The binder covers a helical surface on a bacterial polynucleotide kinase. A proline and a leucine make one end of this patch nonpolar, a small serine and alanine occupy the middle, and two arginines, a glutamate and a threonine add polar character. Every structure and outcome here is a computed prediction, and nothing has been measured in an assay.

Target sequence: MGKWIGCDLDGCLAEYHDWHGPDHIGDPIPLMMSRVRAWRETGFEVRIFTARASDPKAVPPVREWLKKHGLGDMKITNEKDFEMVTCWDDRCVQVEPNTGRRVDGKLDI

Starting minibinder, 79 residues: SREEEVKRDYEEFMRLLKKGENKKALALLRRFVEDKEKYSKRLLRFMLIQVMEAMQDAGEINLKEMNEIVLEIEKKIDQ

Structure prediction before any mutation:
């Protein structure tokens, strides 16, 4: 299993304002979509890393959304493995390695 | 050679970004996308991402403006 980049869906690759069920996914966020396309054109594997994958019935709508935007062959997962190089997610807090310090300088939660 | 021309073009683009002349860098990118045979899609997308981030960090565009420019240029890249 080769190295891959994880890209969250809601709020990262797709616009997100509120939950409207598993069948509703917002429009692509243009800058993030440009990143995903550039990565794939470089030859990196990108996977959709989404909480939606925790429910098997929520996966088909994600697949159809990806197909609509020319990304239908991307894997959809909610699980890390040792081959994930980076994760792009609007709800993550980056820490400096081995320190416990936030990179962004913000207060906790 | 064409590879040397593309390298020089990319270096000029990066030089403008490093100087903070982001609007000039964007204008260069708009010209580069009109010559699809000279530049790979990957390179054009990479330049687009860089100049948009630089302009946003400098407060030169808001999110709506950035989205409009990205969609415009992505459309030309894909033509």
């Amino acid at each position: 299993m080769g190295k891959w980049i994880g890209c969250d869906l809601d709020g990262c690759l797709a616009e997100y304002h509120d939950w409207h069920g598993p069948d509703h996914i917002g429009d692509p966020i243009p800058l993030m979509m440009s990143r995903v396309r550039a990565w794939r054109e470089t030859g990196f594997e990108v996977r959709i890393f989404t909480a939606r994958a925790s429910d098997p019935k929520a996966v088909p709508p994600v697949r159809e959304w990806l197909k609509k935007h020319g990304l239908g062959d991307m894997k959809i997962t909610n699980e890390k493995d040792f081959e994930m190089v980076t994760c792009w997610d609007d709800r993550c807090v980056q820490v400096e390695p081995n320190t416990g310090r936030r990179v962004d300088g913000k207060l906790d939660i | 050679s064409r590879e040397e021309e593309v390298k020089r073009d990319y270096e000029e683009f990066m030089r403008l970004l490093k100087k903070g002349e982001n609007k000039k860098a964007l204008a260069l990118l708009r010209r580069f996308v009109e010559d699809k045979e000279k530049y790979s899609k990957r390179l054009l997308r990479f330049m687009l991402i860089q100049v948009m981030e630089a302009m946003q960090d400098a407060g030169e565009i808001n999110l709506k403006e950035m989205n409009e420019i990205v969609l415009e240029i992505e459309k030309k890249i894909d033509q």

The binder makes contact through its third helix, at Arg42, Arg45, Ile49 and Glu53, and its fourth, at Met66, Asn67, Val70, Leu71 and Glu74. Each step mutates the incumbent, the best design so far, and is compared with it. Mutations carry forward only when their variant becomes the incumbent.

## Step 1: Positions 45, 49, 70 and 74

With lysine in place of Arg45, glutamate in place of both Ile49 and Val70, and aspartate in place of Glu74, the variant is predicted to be a far weaker binder. It has no reliable pose. Ile49 and Val70 normally lie against the target's Leu31, so charges there probably suit it poorly, though no mutation is tested alone.

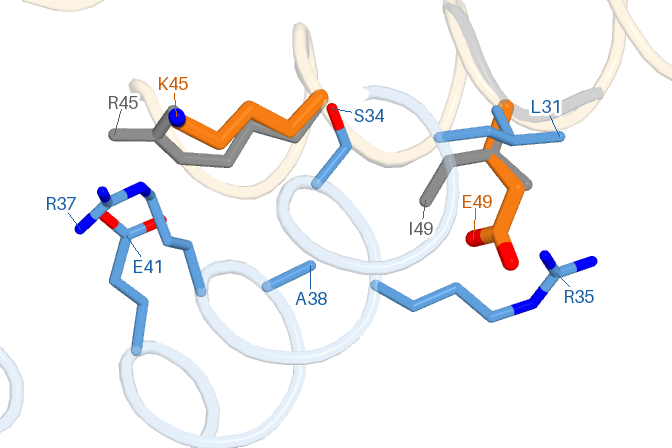
Lys45 and Glu49, overlaid on the starting pose near target Leu31, Arg35 and Glu41, with old side chains gray, new ones orange and target residues blue. Each close-up shows one of several predicted models, with close polar atoms joined by dashes; some don't hold up in repeat predictions, and the text doesn't count them.

## Step 2: Positions 13 and 42

Isoleucine in place of Phe13 and tyrosine in place of Arg42 have a favorable predicted effect on binding. Tyrosine keeps arginine's contacts with target Glu41 and Thr42 and adds Ala38, whose methyl group suits a ring. Binder Lys41 takes over from Arg45 in packing against Glu41. Position 13, in the first helix, has no lasting target contact but may share the credit. This variant becomes the incumbent.

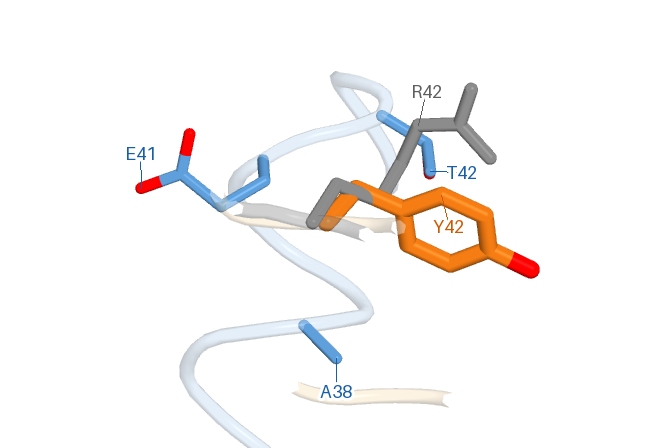
Tyrosine in place of Arg42, beside target Ala38, Glu41 and Thr42.

## Step 3: Serine at 42

With serine in place of Tyr42, the interface is expected to become stronger. Serine gives up target Thr42, keeps Ala38 and Glu41, and gains a backbone hydrogen bond to Glu41. Binder Arg45 packs against that glutamate again instead of Lys41, and binder Phe46 now reaches target Ala38 and Trp39. That added nonpolar contact may explain the gain. Ser42 joins the incumbent.

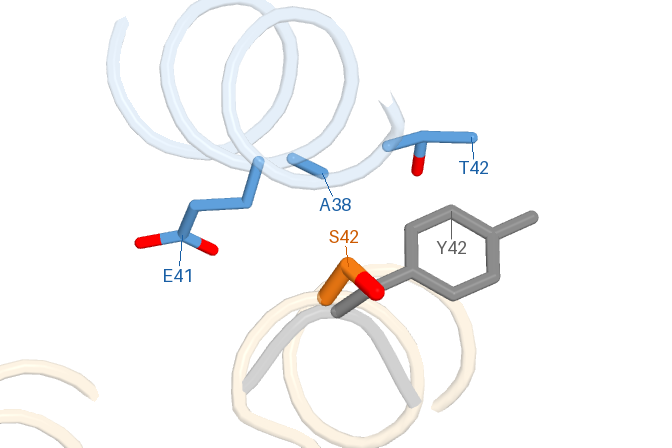
Serine in place of Tyr42, beside target Ala38, Glu41 and Thr42.

## Step 4: Lysine at 67

Lysine in place of Asn67 gives a much weaker predicted binder. Asparagine rests against target Pro30, while the lysine variant cannot be placed with confidence. A longer, charged side chain may fit badly beside the proline ring.

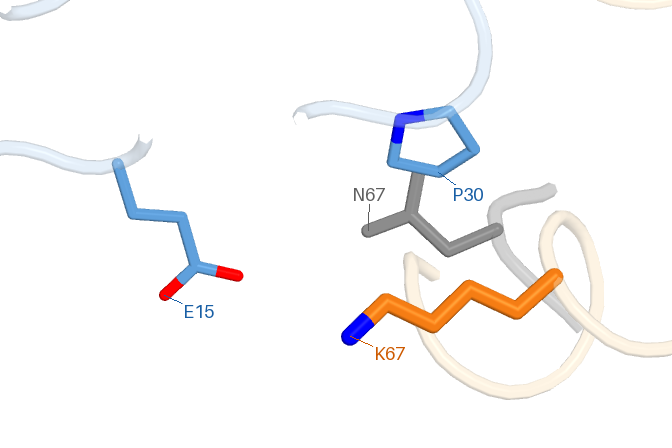
Lysine in place of Asn67, with target Glu15 and Pro30.

## Step 5: Positions 42 and 49

The computed effect of tyrosine in place of Ser42 and valine in place of Ile49 is strongly detrimental. Valine touches the same target residues as isoleucine: Leu31, Ser34 and Arg35. Tyrosine keeps the backbone hydrogen bond, but binder Phe46 loses target Ala38 and Trp39, which may account for part of the drop.

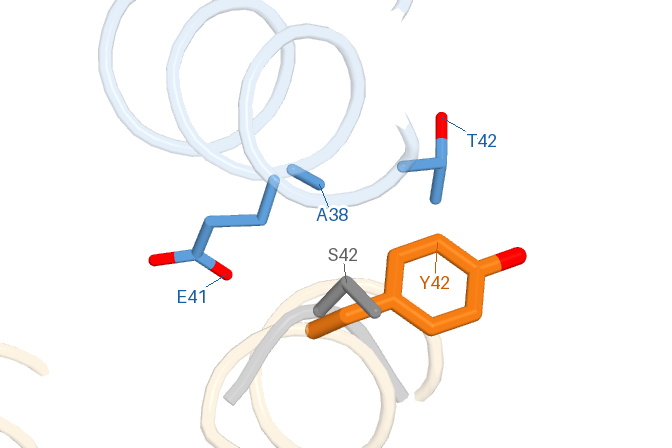
Tyrosine in place of Ser42, near target Ala38, Glu41 and Thr42.

## Step 6: Phenylalanine at 42

With phenylalanine in place of Ser42, the modelled interface becomes weaker. The ring trades packing against target Glu41 for Thr42, and the backbone bond survives. Binder Phe46 again leaves Ala38 and Trp39, suggesting that in this background a ring at 42 competes with it.

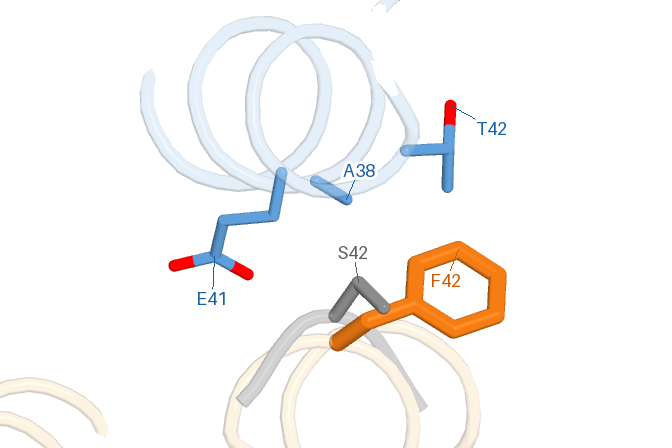
Phenylalanine in place of Ser42, near target Ala38, Glu41 and Thr42.

## Step 7: Asparagine at 53

The variant with asparagine in place of Glu53 is predicted to bind more weakly. Glutamate forms a salt bridge with target Arg35, whereas neutral asparagine only grazes Arg35 and Leu31. The lost charge pair is the likely cost, though binder Arg45 also stops packing against target Glu41.

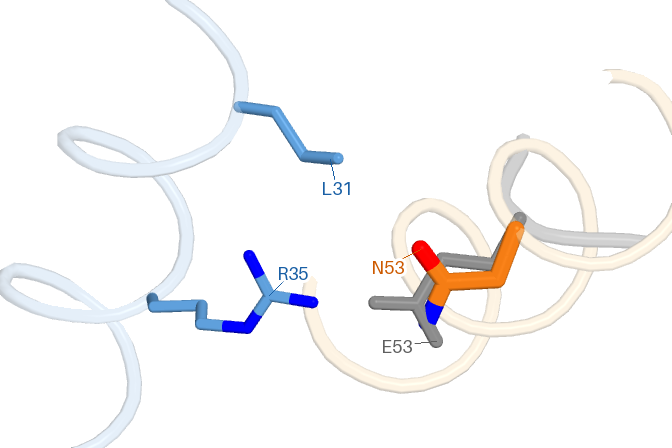
Asparagine in place of Glu53, with target Leu31 and Arg35.

## Step 8: Positions 42 and 57

Tyrosine in place of Ser42 and asparagine in place of Asp57 have a sharply detrimental effect on predicted binding. Binder Phe46 loses target Ala38 and Trp39, and Ile49 loses Leu31, so nonpolar packing thins in two places. Position 57, in the third helix, has no steady target contact in either form, leaving its role unexplained.

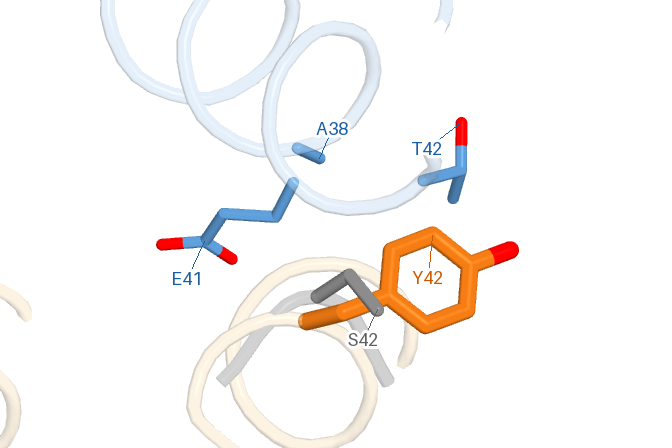
Tyrosine in place of Ser42, with target Ala38, Glu41 and Thr42.

## Step 9: Positions 35, 40, 42 and 56

With asparagine in place of Asp35, proline in place of Ser40, and tyrosine in place of both Ser42 and Gln56, the interface is predicted to become stronger. Tyr42 adds target Thr42 to serine's contacts and keeps the backbone bond, and this time binder Phe46 holds its packing.

The other three positions make no lasting target contact. Binder residues 35 and 40 sit in the loop before the third helix, where a rigid proline might help position both rings, but no mutation can be credited alone. All four join the incumbent.

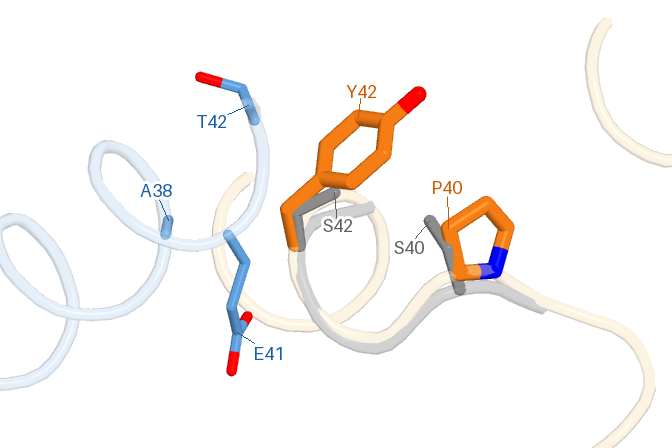
Tyrosine in place of Ser42 and proline in place of Ser40, with target Ala38, Glu41 and Thr42.

## Step 10: Positions 42, 45, 46 and 74

Methionine in place of Tyr42, alanine in place of Arg45, tyrosine in place of Phe46 and aspartate in place of Glu74 make a far weaker predicted binder. Met42 and Ala45 only brush the target, the salt bridge from Arg45 to target Glu41 disappears, and Tyr46 loses phenylalanine's hold on Ala38, Trp39 and Thr42. Asp74 still hydrogen bonds to target Ser34 but no longer packs against it. The damage is probably shared.

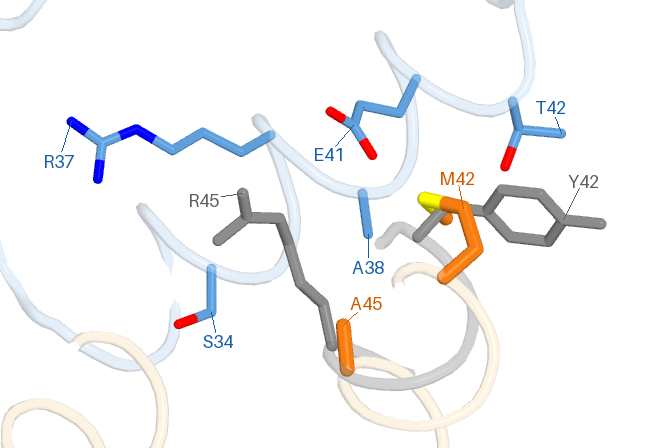
Methionine in place of Tyr42 and alanine in place of Arg45, near target Arg37, Ala38, Glu41 and Thr42.

## Step 11: Leucine at 42, tyrosine at 49

The modelled effect of leucine in place of Tyr42 and tyrosine in place of Ile49 is very unfavorable. Tyr49 gains hydrogen bonds to target Ser34, but Leu42 loses target Glu41, and binder Arg45 stops packing against Arg37 and Glu41. The new bonds apparently do not repay those losses.

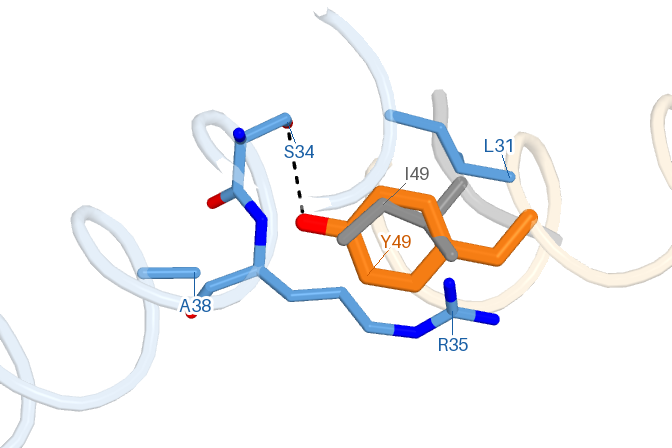
Tyrosine in place of Ile49, among target Leu31, Ser34, Arg35 and Ala38.

## Step 12: Arginine at 53

With arginine in place of Glu53, the interface is expected to become much weaker. The salt bridge to target Arg35 vanishes, and no steady contact replaces it. Reversing the charge costs more than removing it did in step 7, consistent with repulsion between the arginines.

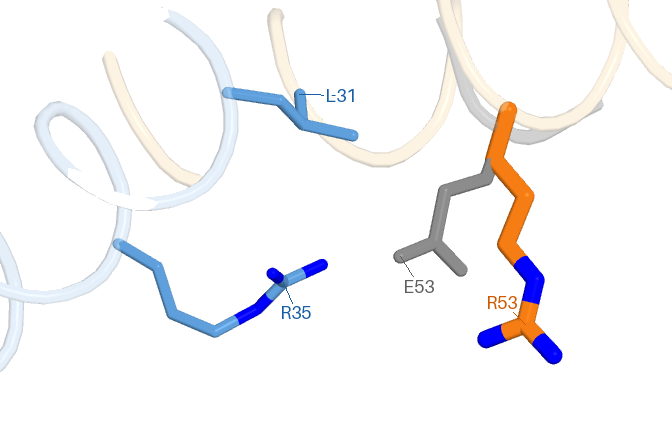
Arginine in place of Glu53, with target Leu31 and Arg35.

## Step 13: Positions 19, 34, 70 and 75

With alanine in place of both Lys19 and Glu34, isoleucine in place of Val70 and arginine in place of Lys75, the variant is predicted to be about as effective a binder. Ile70 covers target Pro30 and Leu31 as valine does, so the extra carbon seems tolerated. The other positions have no regular target contact, and the incumbent stays.

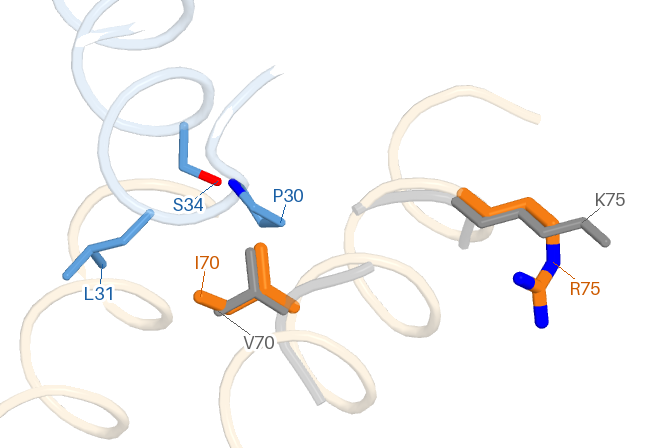
Isoleucine in place of Val70 and arginine in place of Lys75, with target Pro30, Leu31 and Ser34.

## Step 14: Phenylalanine at 13, lysine at 42

Phenylalanine in place of Ile13 and lysine in place of Tyr42 have a detrimental computed effect. Lysine reaches target Glu41 and Thr42 but loses Ala38 and the backbone bond, and it forms no salt bridge. Binder Phe46 also loses Thr42. Position 13 remains off the interface.

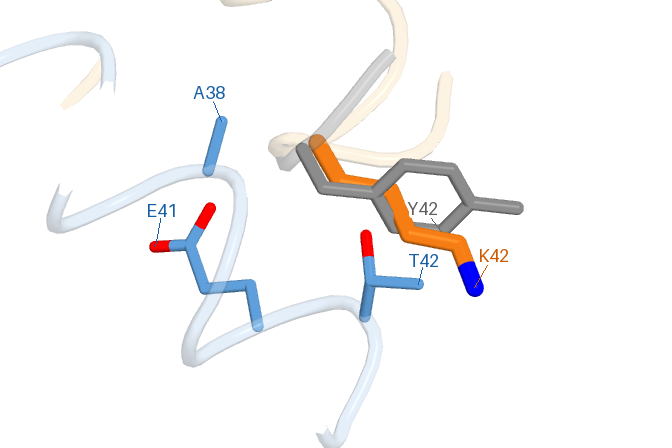
Lysine in place of Tyr42, beside target Ala38, Glu41 and Thr42.

## Step 15: Valine at 49

With valine in place of Ile49, the predicted interface becomes neither appreciably stronger nor weaker. Valine keeps target Leu31, Ser34 and Arg35, and binder Met52 now meets Leu31, perhaps compensating for the missing carbon. This hints that valine alone does not explain step 5, although the background differs. The incumbent keeps Ile49.

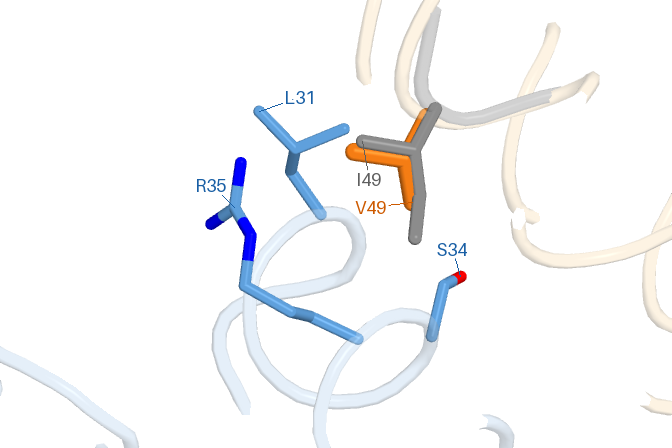
Valine in place of Ile49, beside target Leu31, Ser34 and Arg35.

## Step 16: Positions 42 and 74

Threonine in place of Tyr42 and serine in place of Glu74 yield a much weaker modelled binder. The new threonine touches only target Glu41, without the backbone bond, and binder Phe46 loses target Thr42. Ser74 keeps the hydrogen bond to target Ser34 but not the packing. Both shorter side chains plausibly leave too much surface uncovered.

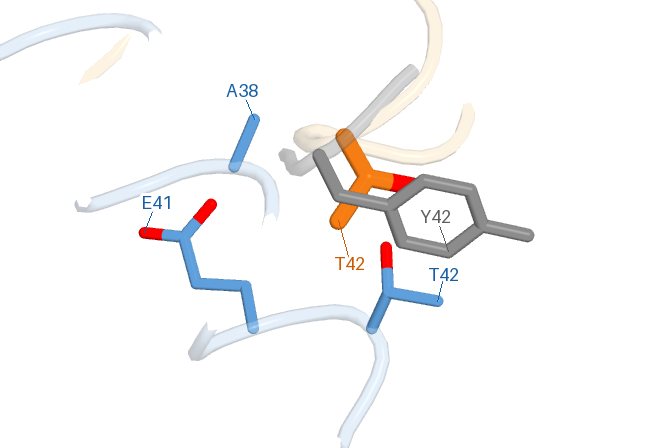
Threonine in place of binder Tyr42, near target Ala38, Glu41 and Thr42.

## Step 17: Positions 6 and 42

The predicted effect of isoleucine in place of Val6 and lysine in place of Tyr42 is unfavorable. Position 6, in the first helix, lies outside the interface. Lysine keeps the backbone bond this time, yet it again misses target Ala38, and binder Phe46 again loses Thr42. The parallel with step 14 points to lost packing as the likely cause.

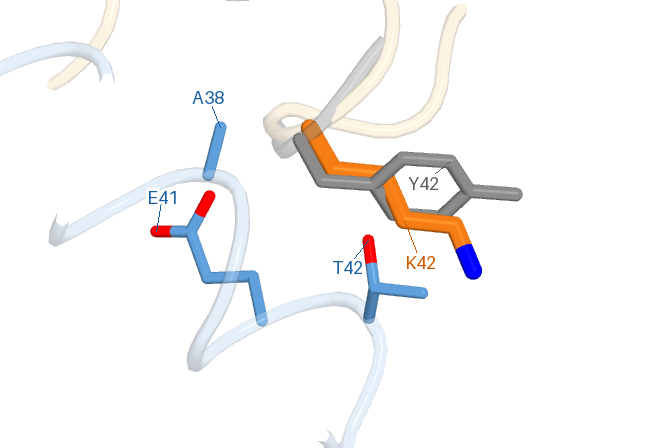
Lysine in place of Tyr42, with target Ala38, Glu41 and Thr42.

## Step 18: Positions 45, 46, 70 and 74

With threonine in place of Arg45, valine in place of Phe46, leucine in place of Val70 and arginine in place of Glu74, the interface is expected to become far weaker. No dependable pose emerges. Removing the salt bridge to target Glu41 and the ring against Trp39, while reversing the charge beside Ser34, probably disturbs too much at once.

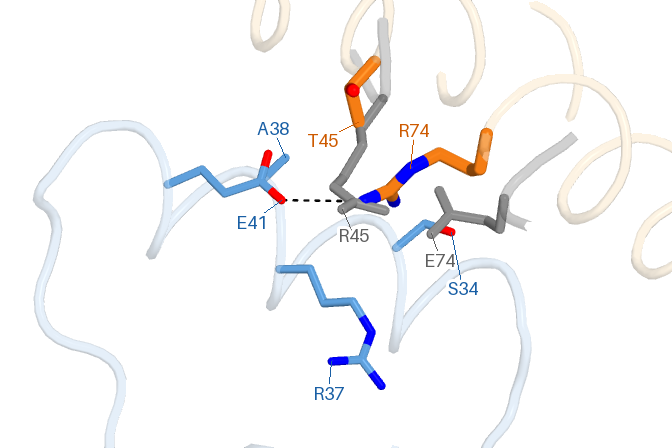
Threonine in place of Arg45 and arginine in place of Glu74, with target Ser34, Arg37, Ala38 and Glu41.

## What this target wants

The best design is the step 9 variant, predicted to bind far better than the start. It differs by Ile13, Asn35, Pro40, Tyr42 and Tyr56.

Final sequence: SREEEVKRDYEEIMRLLKKGENKKALALLRRFVENKEKYPKYLLRFMLIQVMEAMYDAGEINLKEMNEIVLEIEKKIDQ

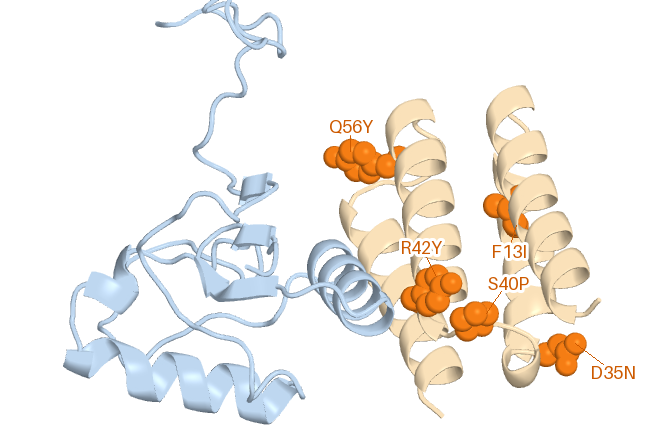
The final complex, with the target pale blue, the binder pale orange and side chains that differ from the start as orange spheres.

The predictions favor nonpolar packing flanked by matched charges. On the binder's third helix, Phe46 covers target Ala38, Trp39 and Thr42, while isoleucine at 49, or valine in the final background, covers Leu31. Binder Glu53 pairs with target Arg35, and binder Arg45 with target Glu41, though only the first pairing is tested alone. At binder position 42, the preference depends on context: serine beats the aromatic rings at first, but tyrosine does well alongside the step 9 mutations, where Phe46 stays engaged.

On the fourth helix, the predictions favor Asn67 against target Pro30, valine or isoleucine at 70 over Pro30 and Leu31, and a glutamate at 74 that both bonds to and packs against Ser34. They disfavor lysine at 67 and losing the negative charge at 53. Combined mutations also argue against lysine at 42, charges at 49 and 70, and changes that pull Phe46 off the target.